Student: The target is a DUF306 domain-containing protein from Rheinheimera: MITSIRRATLLGATFSFAACQPPGLLSGQYIEVNPAGDDKALSLNFEQGSLSGFTGCNRAMGSFNIDKGELVVSQLAGTMMACSEQAMAREQAFTQFLQNKPLLSIEDKVLVLRKDDTEYRFVAQH
The starting antibody Fv, numbered sequentially along each chain, is: VH: QVQLQESGPGLVKPSQTLSLTCSFSGFSLTSRYTWVGWIRQPSGKGLEWLAHINGNDAIFYNPSLKSRLTISKDTSKNQVSLKITSVTAADTAVYFCAHLDIKLLTYKYWGQGTLVTVSS VL: DIQMTQSTSSLSASVGDRVTITCRASQSVDDFLNWYQQKPGKAVKLLIYYASKLQSGVPSRFSGSGSGTDYTLTISSLQQEDFATYFCQQVFDFPATFGQGTKLEIK

Computed backbone of the complex, before any changes:
Amino acid sequence: MITSIRRATLLGATFSFAACQPPGLLSGQYIEVNPAGDDKALSLNFEQGSLSGFTGCNRAMGSFNIDKGELVVSQLAGTMMACSEQAMAREQAFTQFLQNKPLLSIEDKVLVLRKDDTEYRFVAQH
Amino acid sequence: QVQLQESGPGLVKPSQTLSLTCSFSGFSLTSRYTWVGWIRQPSGKGLEWLAHINGNDAIFYNPSLKSRLTISKDTSKNQVSLKITSVTAADTAVYFCAHLDIKLLTYKYWGQGTLVTVSS
Amino acid sequence: DIQMTQSTSSLSASVGDRVTITCRASQSVDDFLNWYQQKPGKAVKLLIYYASKLQSGVPSRFSGSGSGTDYTLTISSLQQEDFATYFCQQVFDFPATFGQGTKLEIK
């Protein structure tokens, strides 16, 4: 299939950790960087094995772990509100992405989740 | 019909561990969709959410208190327990357990609360 | 954490009055906001969820409105049984936080 042309690595996301902060425990709230157009920002909150977040229309909650650098998310439970077709499609895409064990990295307070040619970026909040 | 009942020690000395039990009926804590939470209210103050747990062992704690909190469940007894370590007078409150309806994110059913006093 | 502020801690009113209670969030909570009623010796009751939706069994004199950061609970004609403390709660983000409450007292 043809999606390999659009690699998310365009913006110079090197994963060289030579300046090397050790991986910390994944904790705290992360808000999507620059959501497109009128999209509401996605969010993820990590709390010692528990994950919650805003997935585009609904709030979702469940558990997570990190396995070999991948974020592994349990079946999520969440609200059942209806939104626009665009918001619902974005929610479905993000929720499916989370279930596909994306590779996780944290670069200077930016959480990066990546699977194949898809990437989501989140800024840490305190 | 859904009912929840808190039980606790009434009086606890400072530095000890406070243990609370929520006994419930009318639902089972066996799926990702069923949640029980703990909320407290110090005298003359507002409500403070403490923790919740679901049937698949997803657990959330209030970050300001999480180093002192442990929530657990016993599904065969329809019970959820909360422990708070190293208590001080600031932990004196009425403690409520409540059923969280995850589909609406509402605490629809609450117990009547149990007072716990931390005093020497 | 998202802080919820109910600027009025107590409010006096008479039976038949129209009463409004306000709640402000420190950031947008996107209508993920609930209202509860608390009376001494009784279980807390859910009144309103998702900012404006009336919980089953709650009298229609209760209504909720607002968006973003600013939300209001309205009682259109106050009844004797409505004297209680009212709390808002945001459920947009973790941790789910409550306002400090507004006590509605008989005048």
Where do they meet?

Tutor: The heavy chain covers target strand residues S50 to S52, M61 and G62, and the loop around A77 and M80. The light chain surrounds target R59 and reaches K40 and M81. All structures and binding effects here are computed, not measured.

Student: Each round builds on the best design so far, the parent. Do heavy-chain Y33F and light-chain D30K give better affinity than the start has?

Tutor: No, predicted affinity is poorer. In the parent, heavy-chain Y33 rests on target A77, and light-chain D30 forms a salt bridge with target K40. The variant has no reliable pose, so repulsion between the lysines is only a guess.

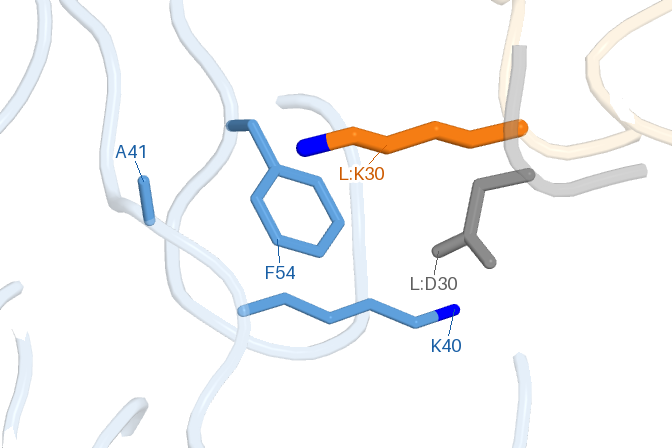
Light-chain D30K, with the old side chain gray, the new one orange, and target K40, A41 and F54 blue. The close-ups each come from a single predicted structure, whose polar contacts are dashed; the text goes by what most predictions agree on, which may be fewer bonds.

Student: Do heavy-chain A58E and I59Y with light-chain F92D and D93S bring stronger binding?

Tutor: No, modelled binding roughly matches the parent's. Heavy-chain E58 gains hydrogen bonds to target S63, while Y59 keeps the backbone bond to target S50. Light-chain D92 trades packing against target F54 for a salt bridge with K40, and light-chain S93 loses the bonds to target Q29 and R59. Gains and losses may cancel.

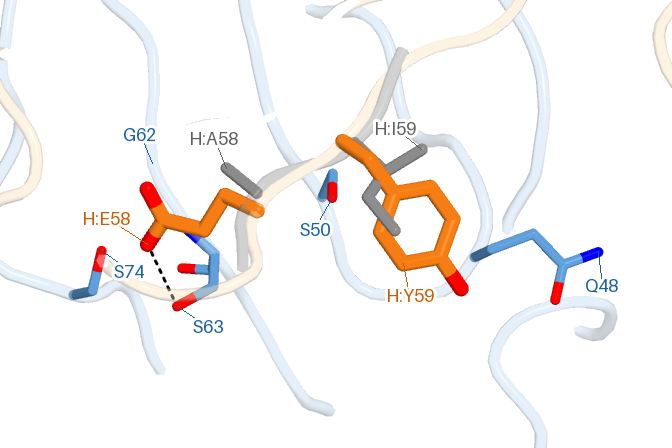
Heavy-chain A58E and I59Y near target S50, G62 and S63, with the old binder laid onto the new pose.

Student: Does heavy-chain W35I improve binding?

Tutor: No, it's predicted to be roughly neutral. Isoleucine still touches target M61, suggesting that this contact doesn't need a large ring.

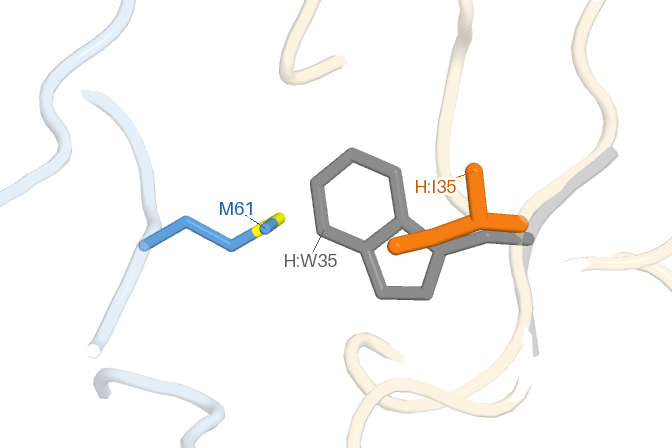
Heavy-chain W35I beside target M61.

Student: Do heavy-chain L105W and light-chain D93L give better affinity?

Tutor: No, computed affinity is poorer. Heavy-chain L105 lies against target R59 and T79, and light-chain D93 bonds with target Q29 and R59. Tryptophan may crowd the site, and leucine cannot make those polar bonds, but the variant's placement is uncertain.

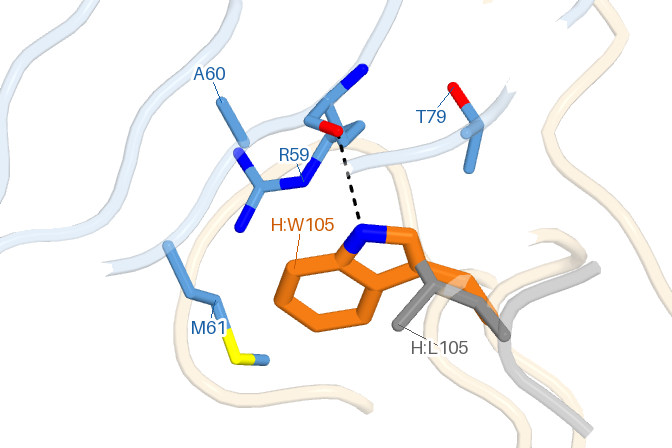
Heavy-chain L105W near target R59, M61 and T79.

Student: Do heavy-chain Y33F and F60L strengthen binding?

Tutor: No, predicted binding weakens greatly, with no dependable structure to inspect. In the parent, heavy-chain Y33 meets target A77, and F60 spreads across target S50, L51, S52 and M61. Leucine may cover those strands poorly, though this round cannot separate the substitutions.

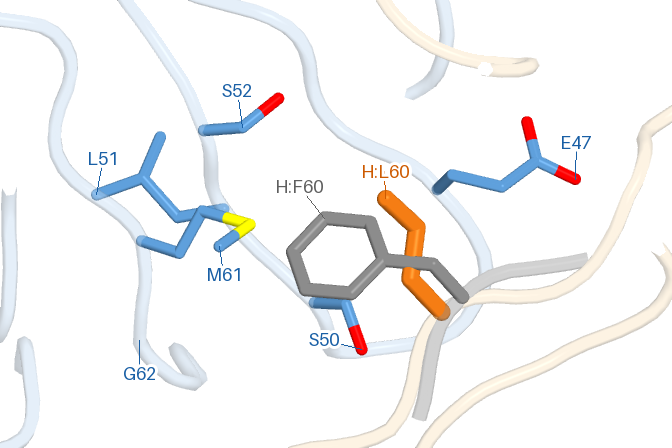
Heavy-chain F60L near target S50, L51, S52 and M61.

Student: Does heavy-chain R32I improve binding?

Tutor: No, it's about neutral in the model. Isoleucine still lies against target Q75 and A77, so the lost hydrogen bond to Q75 seems to matter little.

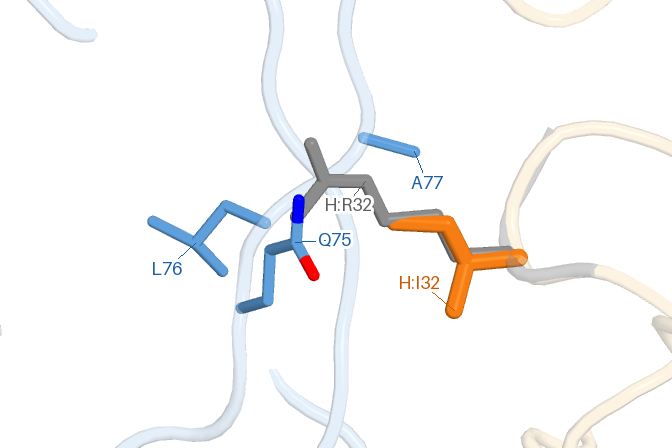
Heavy-chain R32I beside target Q75, L76 and A77.

Student: Do heavy-chain F60M and light-chain D93L give better affinity?

Tutor: No, expected affinity is poorer. They remove the ring covering the target's strands and the charge paired with its R59. Either loss could matter, and no trustworthy pose emerges to settle it.

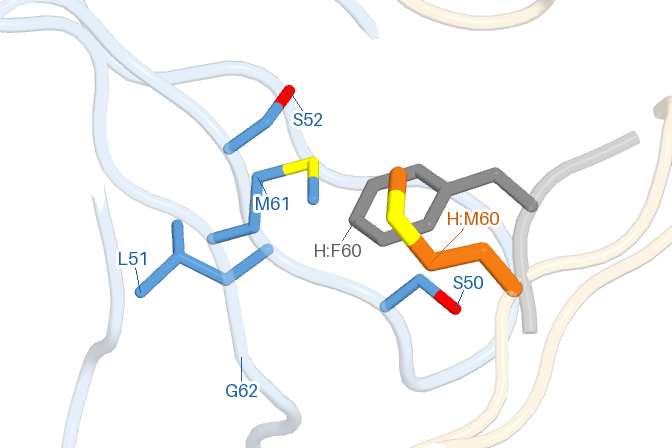
Heavy-chain F60M near target S50, S52 and M61.

Student: Do heavy-chain A58V and I102M bring stronger binding?

Tutor: Yes, much stronger binding is predicted, and this becomes the parent. Valine keeps alanine's contact with target G62. Methionine keeps isoleucine's contacts with target M61 and A77 and adds A60 and G78. Light-chain F94 also shifts from target N45 to S52 and M61. Fuller nonpolar packing is a plausible cause, but neither substitution can take sole credit.

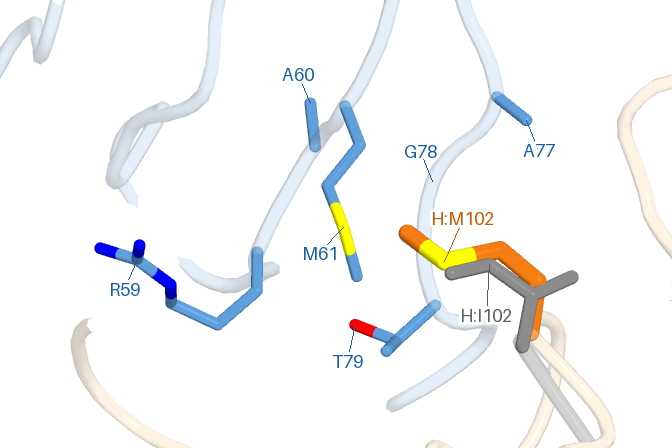
Heavy-chain I102M among target A60, M61, A77 and G78.

Student: Do heavy-chain R32P, M102L and L104D with light-chain D30N improve binding?

Tutor: Yes, predicted binding improves, and all four carry forward. Heavy-chain P32 keeps target A77 but releases Q75 and L76. Heavy-chain L102 gives up only target A60, and D104, like the leucine before it, just grazes target T79 and M81. Light-chain N30 replaces the salt bridge to target K40 with a hydrogen bond.

Elsewhere, heavy-chain Y33 and L105 gain target M80 and M61 respectively, while light-chain D93 loses its salt bridge to target R59. The added packing may help, but the contacts don't clearly explain the gain.

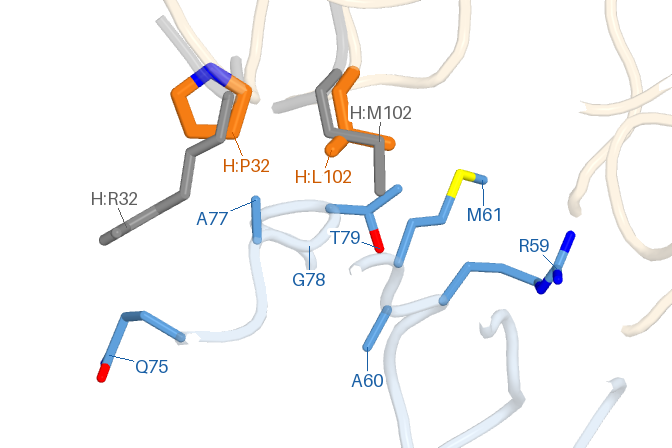
Heavy-chain M102L and R32P near target M61, Q75, A77 and G78.

Student: Does light-chain A96E give better affinity than this parent has?

Tutor: Yes, computed affinity is better, and the substitution stays. Alanine makes no lasting contact, whereas glutamate forms a salt bridge with target R59. Its length and negative charge probably supply the partner that this arginine lacks in the parent. Light-chain F32 also gains target M81, and light-chain F94 gains target Q29 and N45.

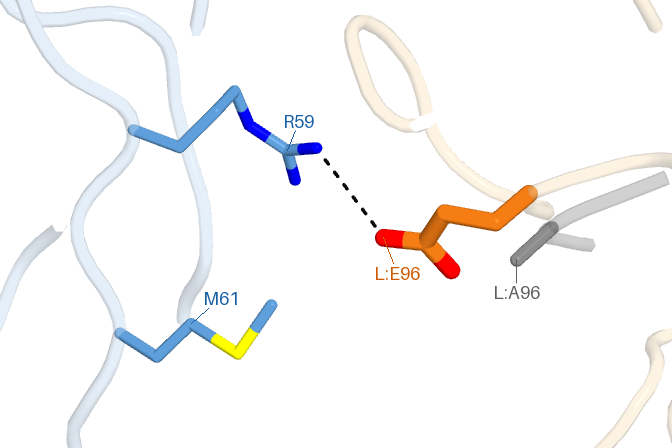
Light-chain A96E beside target R59 and M61.

Student: Does heavy-chain Y33F alone bring stronger binding?

Tutor: No, modelled binding is about the same, so tyrosine stays. Either ring rests on target A77 and M80, making the hydroxyl look dispensable. That casts suspicion on its earlier companions, light-chain D30K and heavy-chain F60L, although the parent differs.

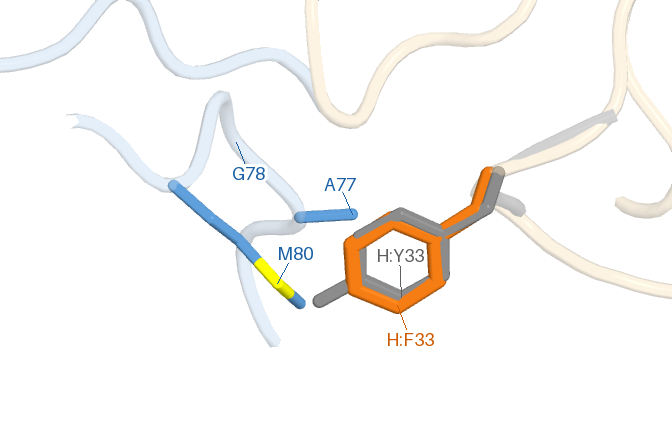
Heavy-chain Y33F beside target A77, G78 and M80.

Student: Does heavy-chain D104E with light-chain Y50N, F92R and F94W improve binding?

Tutor: No, predicted binding is worse. Heavy-chain E104 loses an already faint contact. Light-chain N50 only brushes target M81, where tyrosine packs well. Light-chain R92 keeps target F54 but loses the backbone bond to R59, and light-chain W94 keeps target N45 but loses Q29 and E47. The cost may be shared among them.

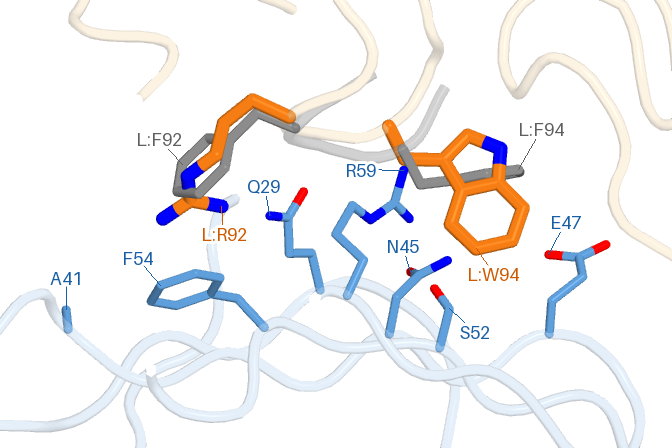
Light-chain F94W and F92R near target Q29, N45, E47, F54 and R59.

Student: Do heavy-chain Y33M and F60M give better affinity?

Tutor: No, expected affinity is poorer. Heavy-chain M33 keeps target A77 but loses M80, and heavy-chain M60 holds only target S50 out of the ring's whole patch. The salt bridge from light-chain E96 also disappears. Flexible side chains seem to cover these surfaces less well than flat rings.

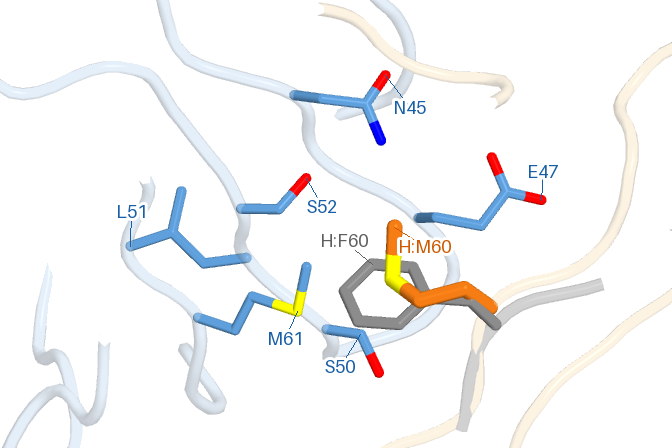
Heavy-chain F60M near target S50, L51, S52 and M61.

Student: Does heavy-chain L105D with light-chain N30D, D93N and E96A strengthen binding?

Tutor: No, computed binding weakens greatly. Heavy-chain D105 gives up leucine's packing against target R59, M61 and T79, and light-chain A96 cannot pair with target R59. Light-chain position 93 stays marginal, while D30 regains its salt bridge to target K40. The losses around target R59 probably outweigh that bridge.

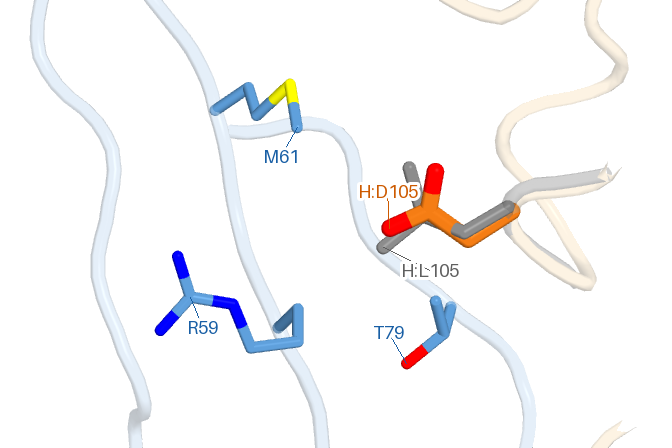
Heavy-chain L105D near target R59, M61 and T79.

Student: Does heavy-chain L102M improve binding?

Tutor: No, the prediction is roughly neutral, so leucine stays. Both touch target M61, A77 and G78, and methionine's extra reach to A60 apparently adds little.

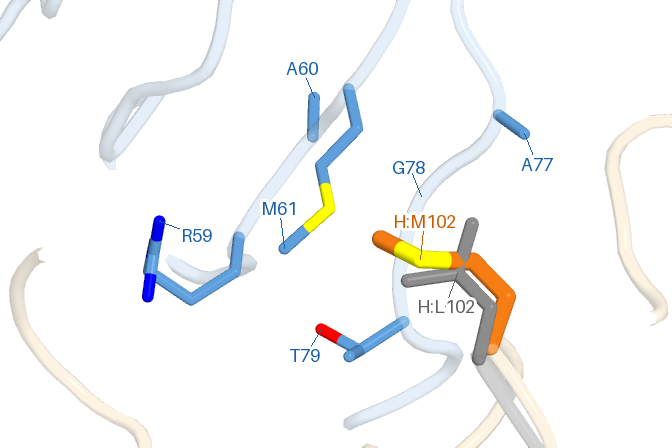
Heavy-chain L102M among target A60, M61, A77 and G78.

Student: Does heavy-chain I59K give better affinity?

Tutor: No, predicted affinity is about equal. The hydrogen bond to target S50 persists and uses the binder's backbone, which may explain why isoleucine, lysine and the earlier tyrosine all fit.

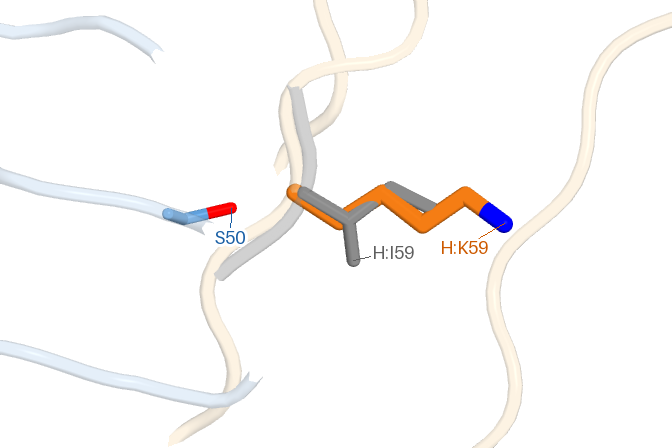
Heavy-chain I59K beside target S50.

Student: Which design comes out best?

Tutor: The one with heavy-chain R32P, A58V, I102L and L104D and light-chain D30N and A96E, predicted to bind far better than the start: VH: QVQLQESGPGLVKPSQTLSLTCSFSGFSLTSPYTWVGWIRQPSGKGLEWLAHINGNDVIFYNPSLKSRLTISKDTSKNQVSLKITSVTAADTAVYFCAHLDLKDLTYKYWGQGTLVTVSS VL: DIQMTQSTSSLSASVGDRVTITCRASQSVNDFLNWYQQKPGKAVKLLIYYASKLQSGVPSRFSGSGSGTDYTLTISSLQQEDFATYFCQQVFDFPETFGQGTKLEIK

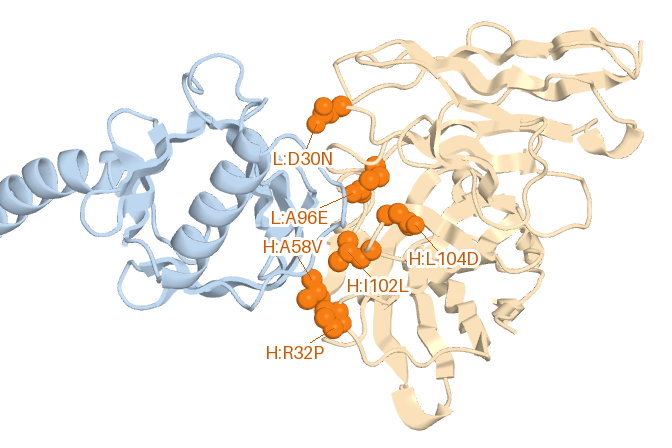
The final complex, with the target pale blue, the binder pale orange, and side chains that differ from the start as orange spheres.

Student: What does this target want from a binder?

Tutor: The predictions favor an acidic partner for target R59, with light-chain E96 the one gain shown in isolation. Around target M61, G62 and the A77 to T79 loop, they favor nonpolar heavy-chain residues: valine at 58, leucine or methionine at 102, and leucine at 105. Combined substitutions also suggest keeping aromatic rings at heavy-chain 33 and 60, along with light-chain Y50, F92 and F94. Heavy-chain 32, 35 and 59 appear more tolerant.

The predictions disfavor variants that lose the ring at heavy-chain 60, put great bulk or negative charge at heavy-chain 105, place leucine at light-chain 93, or set a lysine opposite target K40, though each is seen only alongside other substitutions.